A tryptophan just ahead of the paired cysteines stands out at the binding site of this Flavobacteriaceae thioredoxin, the target of a 78-residue minibinder. Nothing was tested at the bench: all structures and effects on binding were computed.

Target sequence: MFYSKYLAFLLFCFLLSAQSIPSLNYTEIKPLLNQKGDKIYVVNFWATWCAPCIKELPYFESLNQRKDVEVLLVSLDFPKHKQSRLLPFVDKNKLQSKIVHLDDKDENYWINDIDPNWSGALPATLIFTKKQRGFYEQSFTASKLDKILKLFKP

Starting binder sequence: MKVKLSAYNYRDIKRYMRELAEGVKGADEGRKLELIAYAFSQFREAGNDDEAFIELLYDFDLDELVPYVEELRRALDR

Modelled complex:
């Protein structure tokens, strides 16, 4: 009986699907923005349609080399674009950071809840530790990102 | 005074696309072309690729405007 071989194949195909980026509502994302580990958490809000977001992604990707930093990329791609733009972009560019897709139609609530001074403009970056928090509605160079990260102590 | 719509602001994109959808309701061909030419030029001037704008039209049930965008792209000729 080849049932176990078919089961292994189906599990393999499922695992490949499970490597896709999860789509989460804001209630599900909010705990990720409030983690309490001994790290500098760097949360970048981006989209494939946001050219300055894409230009700065390598700077966030390079932070994965730091043991004291944890990067989360939060995609604001529209839900209809997940399969046609987001997933192909992540695969083509071999992005290594943890990525989630924020899919929540109440953007006036979650934009304001993330930071009351956020206009909703991209790129935007939340950097936090157990004791510190900063929200940055701006583009970064590698140098500027490094300078800002030096303000944070895990 | 120059007023540019930000194609990178999540609130602005959703609001603008909804306004475009409302403006094209019952509009004749000339008015539709006027609205889409302005919207497309603003999106492109902000540095976004044309395909992203076309995908937004589909997302907001504005696919009837896609032929106008394709015509505008051809007129700009690269």
């Amino acid at each position: 009986m080849f049932y176990s071989k078919y089961l292994a194949f189906l599990l393999f195909c499922f695992l490949l699907s499970a490597q896709s980026i999860p789509s989460l509502n804001y209630t599900e994302i909010k705990p990720l923005l409030n983690q309490k580990g001994d790290k500098i958490y760097v949360v970048n809000f981006w989209a494939t349609w946001c050219a300055p977001c894409i230009k700065e992604l390598p700077y966030f990707e390079s932070l994965n080399q730091r043991k004291d930093v944890e990067v989360l990329l939060v995609s604001l791609d529209f839900p209809k674009h997940k399969q046609s733009r987001l997933l192909p972009f992540v695969d083509k560019n071999k992005l290594q950071s943890k990525i989630v897709h924020l899919d929540d139609k109440d953007e006036n609530y979650w934009i304001n809840d993330i930071d009351p001074n956020w206009s909703g403009a991209l790129p935007a970056t939340l950097i936090f530790t157990k004791k510190q928090r900063g929200f940055y509605e701006q583009s970064f160079t590698a140098s500027k990102l490094d300078k800002i990260l030096k303000l944070f102590k895990p | 005074m120059k007023v540019k719509l930000s194609a990178y602001n999540y609130r602005d994109i959703k609001r603008y696309m909804r306004e475009l959808a409302e403006g094209v309701k019952g509009a004749d061909e000339g008015r539709k072309l006027e609205l889409i030419a302005y919207a497309f030029s603003q999106f492109r001037e902000a540095g976004n690729d044309d395909e992203a704008f076309i995908e937004l039209l589909y997302d907001f049930d504005l696919d009837e405007l896609v032929p106008y965008v394709e015509e505008l792209r051809r007129a700009l000729d690269r």

Each variant was made from, and compared with, the template, meaning the best design up to that step. Substitutions always refer to the binder.

## Step 1: N9H/Y10H/D49A

Binder N9 hydrogen-bonded to target S119, and binder D49 formed a salt bridge with target R85. Binder Y10 lay against target W49, L76, F78, E107 and W110. With N9H/Y10H/D49A, predicted binding weakened relative to the template. No reliable bound arrangement emerged, and the loss could not be assigned to any one substitution.

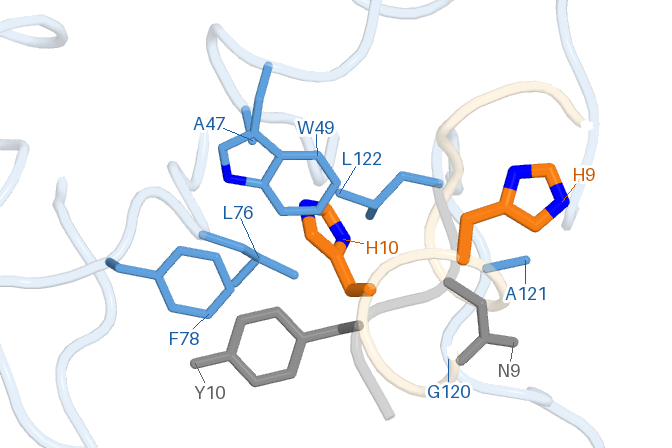
Y10H and N9H are overlaid on the template's pose near target W49, F78 and G120, with old side chains gray, new ones orange and target residues blue. Only one of the repeated predictions is pictured each time, with dashes for its possible hydrogen bonds; the text goes by what most predictions agree on, which may be fewer bonds.

## Step 2: A7V/R11F/L56I

Binder A7 grazed target W49, while L56 in binder helix 3 touched target F78. In helix 1, binder R11 contacted target I111 and hydrogen-bonded to target N108 and the S119 backbone. With A7V/R11F/L56I present, the binder's hold was predicted to loosen. The new contacts were uncertain. Phenylalanine cannot supply arginine's side-chain hydrogen bonds, which may have contributed.

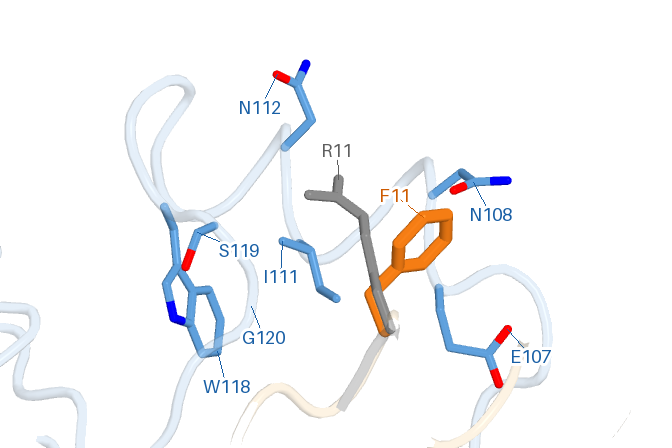
R11F is shown with target N108, I111 and S119.

## Step 3: Y8N

Binder loop residue Y8 rested on target C50 and P52 and shared a backbone hydrogen bond with target L122. The binder with Y8N was predicted to outbind the template and replaced it. N8 retained the P52 contact and the backbone bond. Elsewhere, binder N48 gained a hydrogen bond to the target A51 backbone, and binder E55 lost one to target H81. A smaller side chain may have let the loop settle more easily.

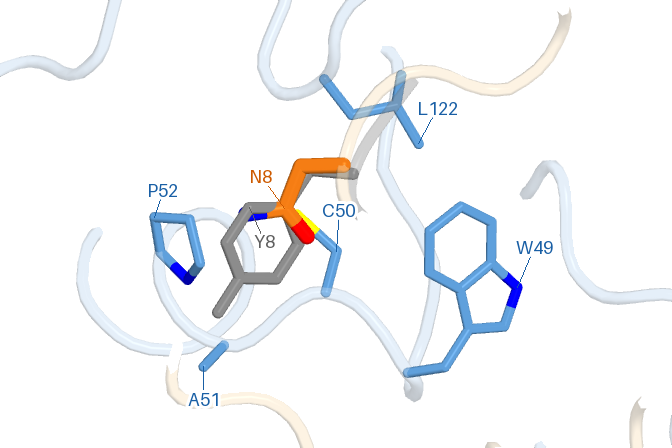
Y8N is shown with target C50, P52 and L122.

## Step 4: Y10W

Binder Y10, in helix 1, sat among target W49, L76, F78 and W110, its backbone bonded to that of target G120. In this binder, Y10W sharply reduced predicted binding. The variant could not be placed with confidence, possibly because the larger indole did not fit the pocket.

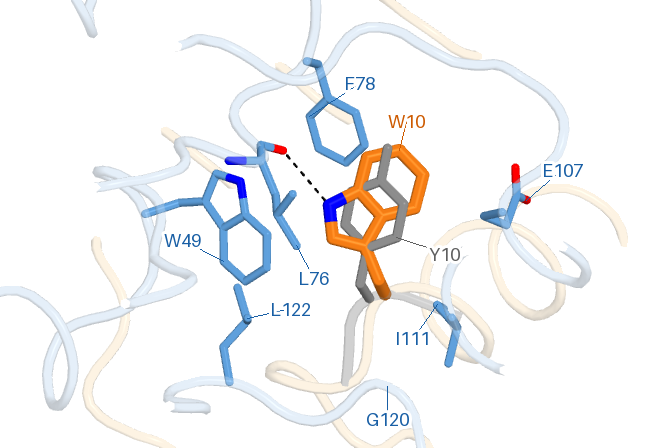
Y10W is shown with target W49, L76, F78 and E107.

## Step 5: L56I

Binder L56 contacted target F78. The L56I form was predicted to grip the target more tightly and became the template. I56 reached target W49 as well as F78, and binder D59 gained a hydrogen bond to the target K80 backbone. The altered branching may have seated helix 3 better on these rings. This also suggested that the loss in step 2 involved A7V or R11F, although the template had since changed.

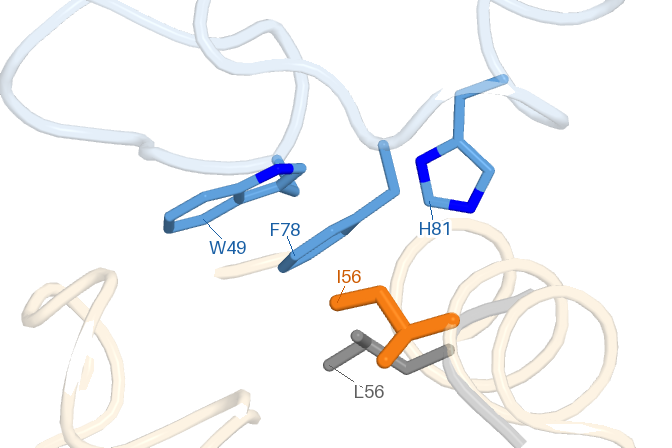
L56I is shown with target W49, F78 and H81.

## Step 6: E55H/I56N/D59N

Along helix 3, binder E55 touched target H81 and R85, binder I56 met target W49 and F78, and binder D59 met target F78 and K80. E55H/I56N/D59N was computed to disfavor binding strongly. No dependable pose was obtained. Placing polar asparagine against aromatic rings was one plausible cost, but it was not tested alone.

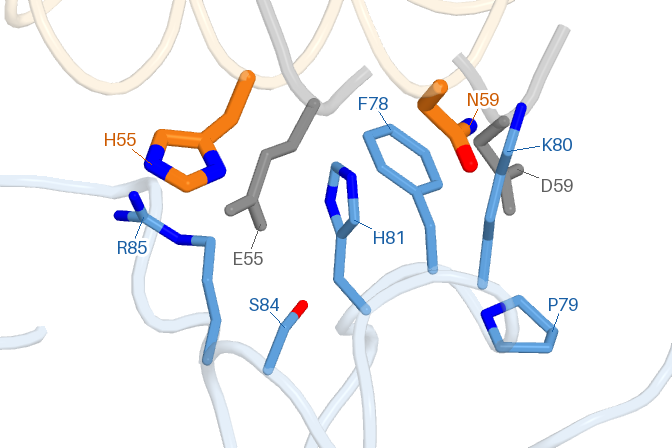
E55H and D59N are shown with target F78, K80, H81 and R85.

## Step 7: I56A

Binder I56 lay against target W49 and F78. With I56A, predicted binding improved relative to the template, and alanine was carried forward. A56 touched only F78, but binder E55 now reached both rings and binder Y58 met target H81. Binder I13 lost its contact with target F78, binder K14 its salt bridge to target E107, and binder N48 its bond to target A51. Since both isoleucine and alanine ranked above leucine, the seating of the whole helix probably mattered more than side-chain size.

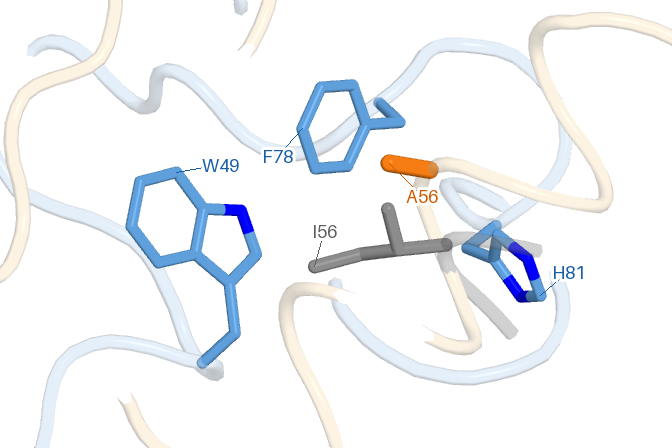
I56A is shown with target W49, F78 and H81.

## Step 8: R15V

In helix 1, binder R15 hydrogen-bonded to target N108. With R15V present, the binder's hold was expected to loosen greatly. The complex was not reliably modelled. Valine cannot make that bond and is poorly suited to helices, and either could have contributed.

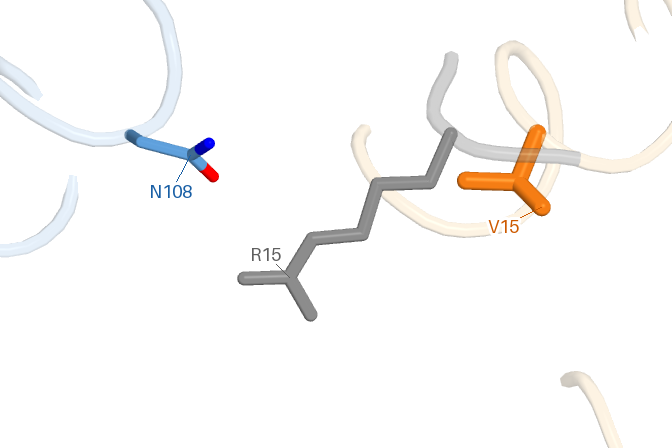
R15V is shown with target N108.

## Step 9: N8H/N9F/Y10R

Binder N8 and Y10 made backbone hydrogen bonds with target L122 and G120, respectively, and the tyrosine ring filled the aromatic pocket. Between them, binder N9 bonded to target S119. The binder with N8H/N9F/Y10R was predicted to underperform the template by a wide margin. Its position on the target was unresolved. A charge in the largely nonpolar pocket and loss of the S119 bonds were both possible causes.

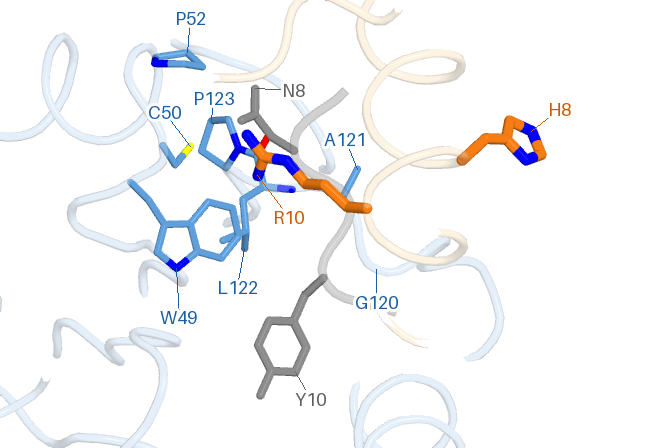
Y10R and N8H are overlaid on the template's pose near target W49, P52, G120 and L122.

## Step 10: N9L/E55L/D61Y

Binder N9 bonded to the side chain and backbone of target S119, while binder E55 and D61 formed salt bridges with target R85 and K80, respectively. N9L/E55L/D61Y greatly reduced computed binding. No trustworthy contacts could be read. The new side chains could not reproduce these polar interactions, but their separate effects were unknown.

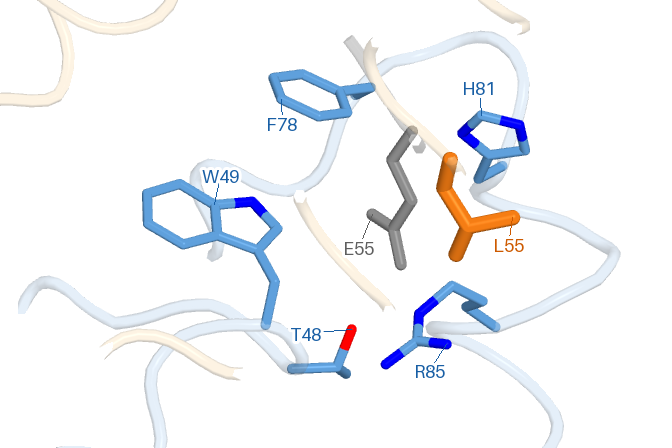
E55L is shown with target W49, F78, H81 and R85.

## Step 11: R18Y

Binder R18, further along helix 1, paired with target E107 and hydrogen-bonded to the target K105 backbone. The R18Y form was predicted to grip far less tightly. It gave no convincing bound structure, and a bulky ring may have been hard to accommodate here.

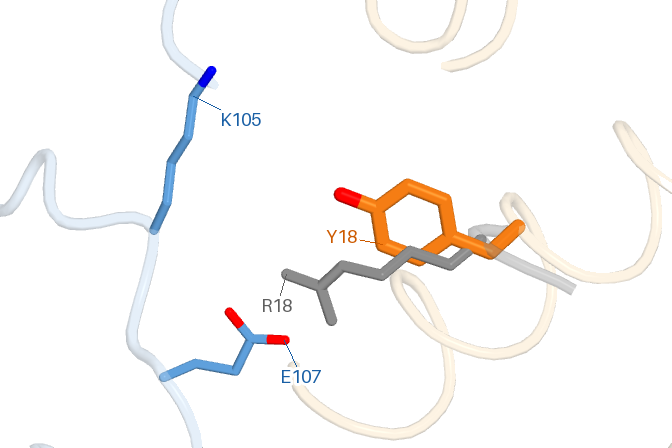
R18Y is shown with target K105 and E107.

## Step 12: E55L/Y58E/D59Q

Binder E55 contacted target W49, F78 and H81 and paired with target R85, but lay near the like charge of target D77. Binder Y58 and D59 touched target H81 and F78, respectively. E55L/Y58E/D59Q was predicted to favor binding, and this variant became the template.

Binder L55 kept the packing without the charge, and binder E58 hydrogen-bonded to target H81. Binder Q59 lay against target F78 and K80 and bonded to the latter's backbone, while binder K14 regained its salt bridge to target E107. Relief of repulsion and the added bonds may both have helped, though no substitution was isolated. The result pointed toward N9L or D61Y as the liability in step 10.

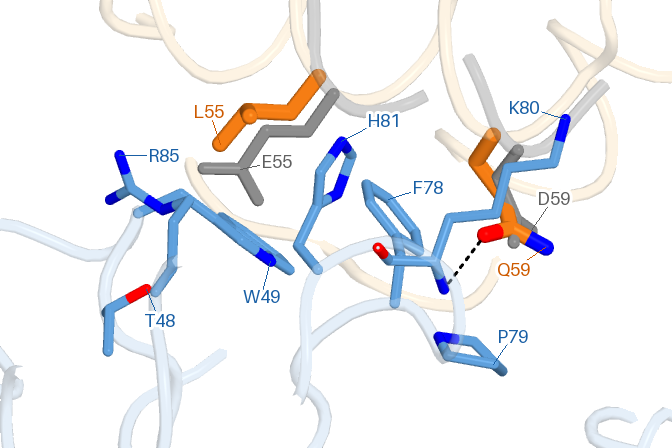
E55L and D59Q are shown with target W49, F78, K80 and H81.

## Step 13: R18S

Binder R18 still engaged target K105 and E107. With R18S, predicted binding was essentially unchanged, and the template was retained. S18 made no persistent target contact. The arginine's interactions thus appeared dispensable, suggesting that R18Y had suffered from the added ring.

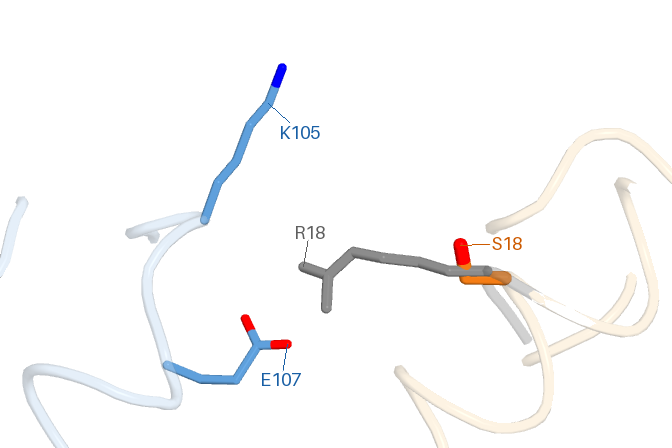
R18S is shown with target K105 and E107.

## Step 14: E51D

In helix 3, binder E51 leaned on target R85 and formed a salt bridge with it. With E51D present, the modelled hold stayed about the same, and the substitution was not adopted. The shorter D51 gave up the packing but kept the salt bridge, which apparently sufficed.

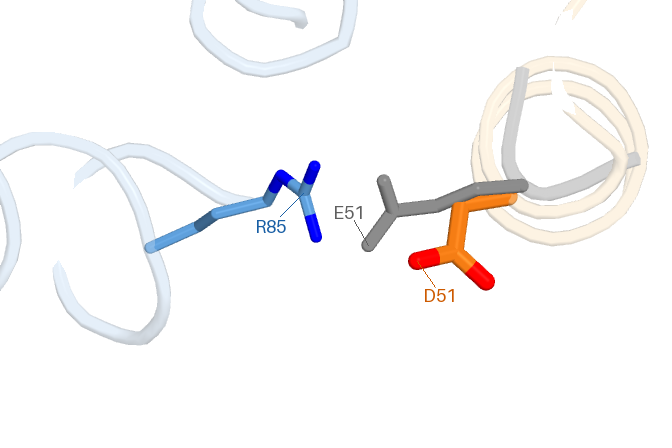
E51D is shown with target R85.

## Step 15: A7R

Binder loop residue A7 only brushed target A121. The binder with A7R roughly matched the template in predicted binding, and alanine stayed. R7 made only glancing contact with target P52 and A121, consistent with a peripheral position.

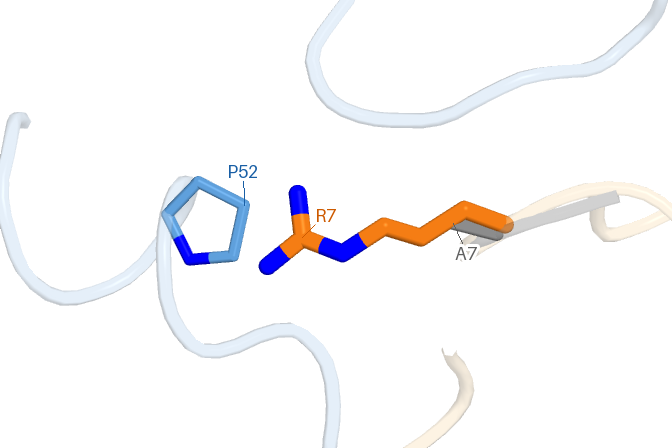
A7R is shown with target P52.

## Step 16: Y10M/L55Q/Q59Y

Binder Y10 occupied the aromatic pocket, binder L55 touched target W49, F78, H81 and R85, and binder Q59 bonded to the target K80 backbone. Y10M/L55Q/Q59Y markedly reduced predicted binding.

M10 kept target W49, L76, F78 and the G120 bond but lost E107 and W110. Q55 retained the same neighbors, while Y59 met target F78 and P79 without the K80 bond. Binder D63 gained a salt bridge to target K80, whereas binder R18 lost its bond to target K105 and binder E51 its packing on target R85. A less completely filled pocket and the missing hydrogen bonds may have shared responsibility.

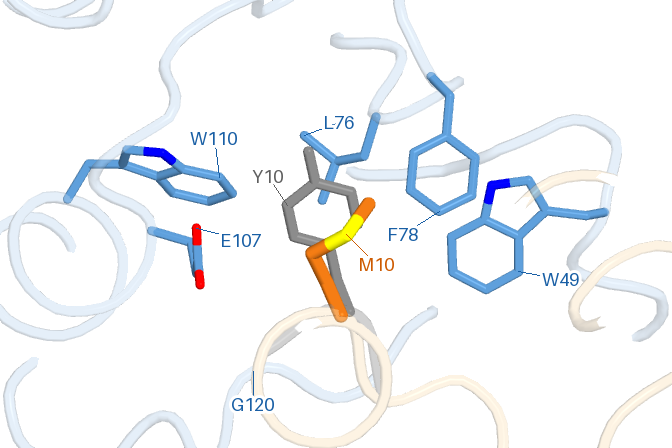
Y10M is shown with target W49, L76, F78, E107 and W110.

## Overall design and target preferences

The best design came from step 12. It carried Y8N/E55L/L56A/Y58E/D59Q and was predicted to bind far better than the start, with a confidently modelled interface.

Final binder sequence: MKVKLSANNYRDIKRYMRELAEGVKGADEGRKLELIAYAFSQFREAGNDDEAFILALEQFDLDELVPYVEELRRALDR

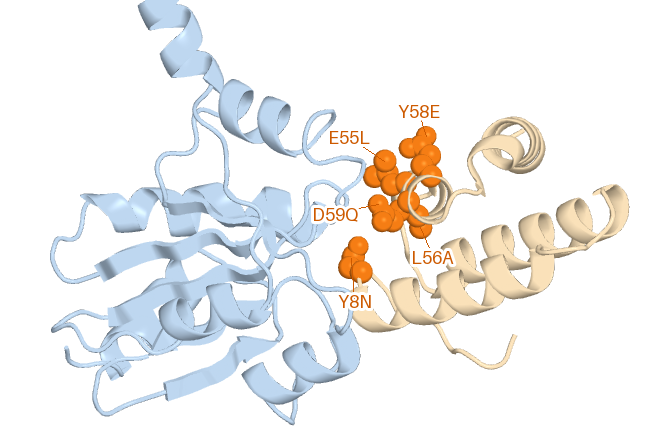
The final complex is shown with the target pale blue, the binder pale orange and side chains that differ from the start as orange spheres.

The predictions favored a binder anchored by backbone hydrogen bonds to target G120 and L122, with asparagine over tyrosine at position 8 and Y10 in the pocket lined by target W49, L76, F78 and W110. Binder N9, R11 and R15 supplied hydrogen bonds nearby, although only R15 was varied alone. On helix 3, they favored alanine at 56 and, as a group, nonpolar L55 against the target's rings with polar E58 and Q59 toward target H81 and K80. Acidic binder residues 51 and 61 complemented target R85 and K80.

Arginine at binder position 7, serine at 18 and aspartate at 51 were tolerated. The predictions argued against tryptophan at 10, valine at 15, tyrosine at 18 and every tested combination that replaced binder N9, Y10 or R11.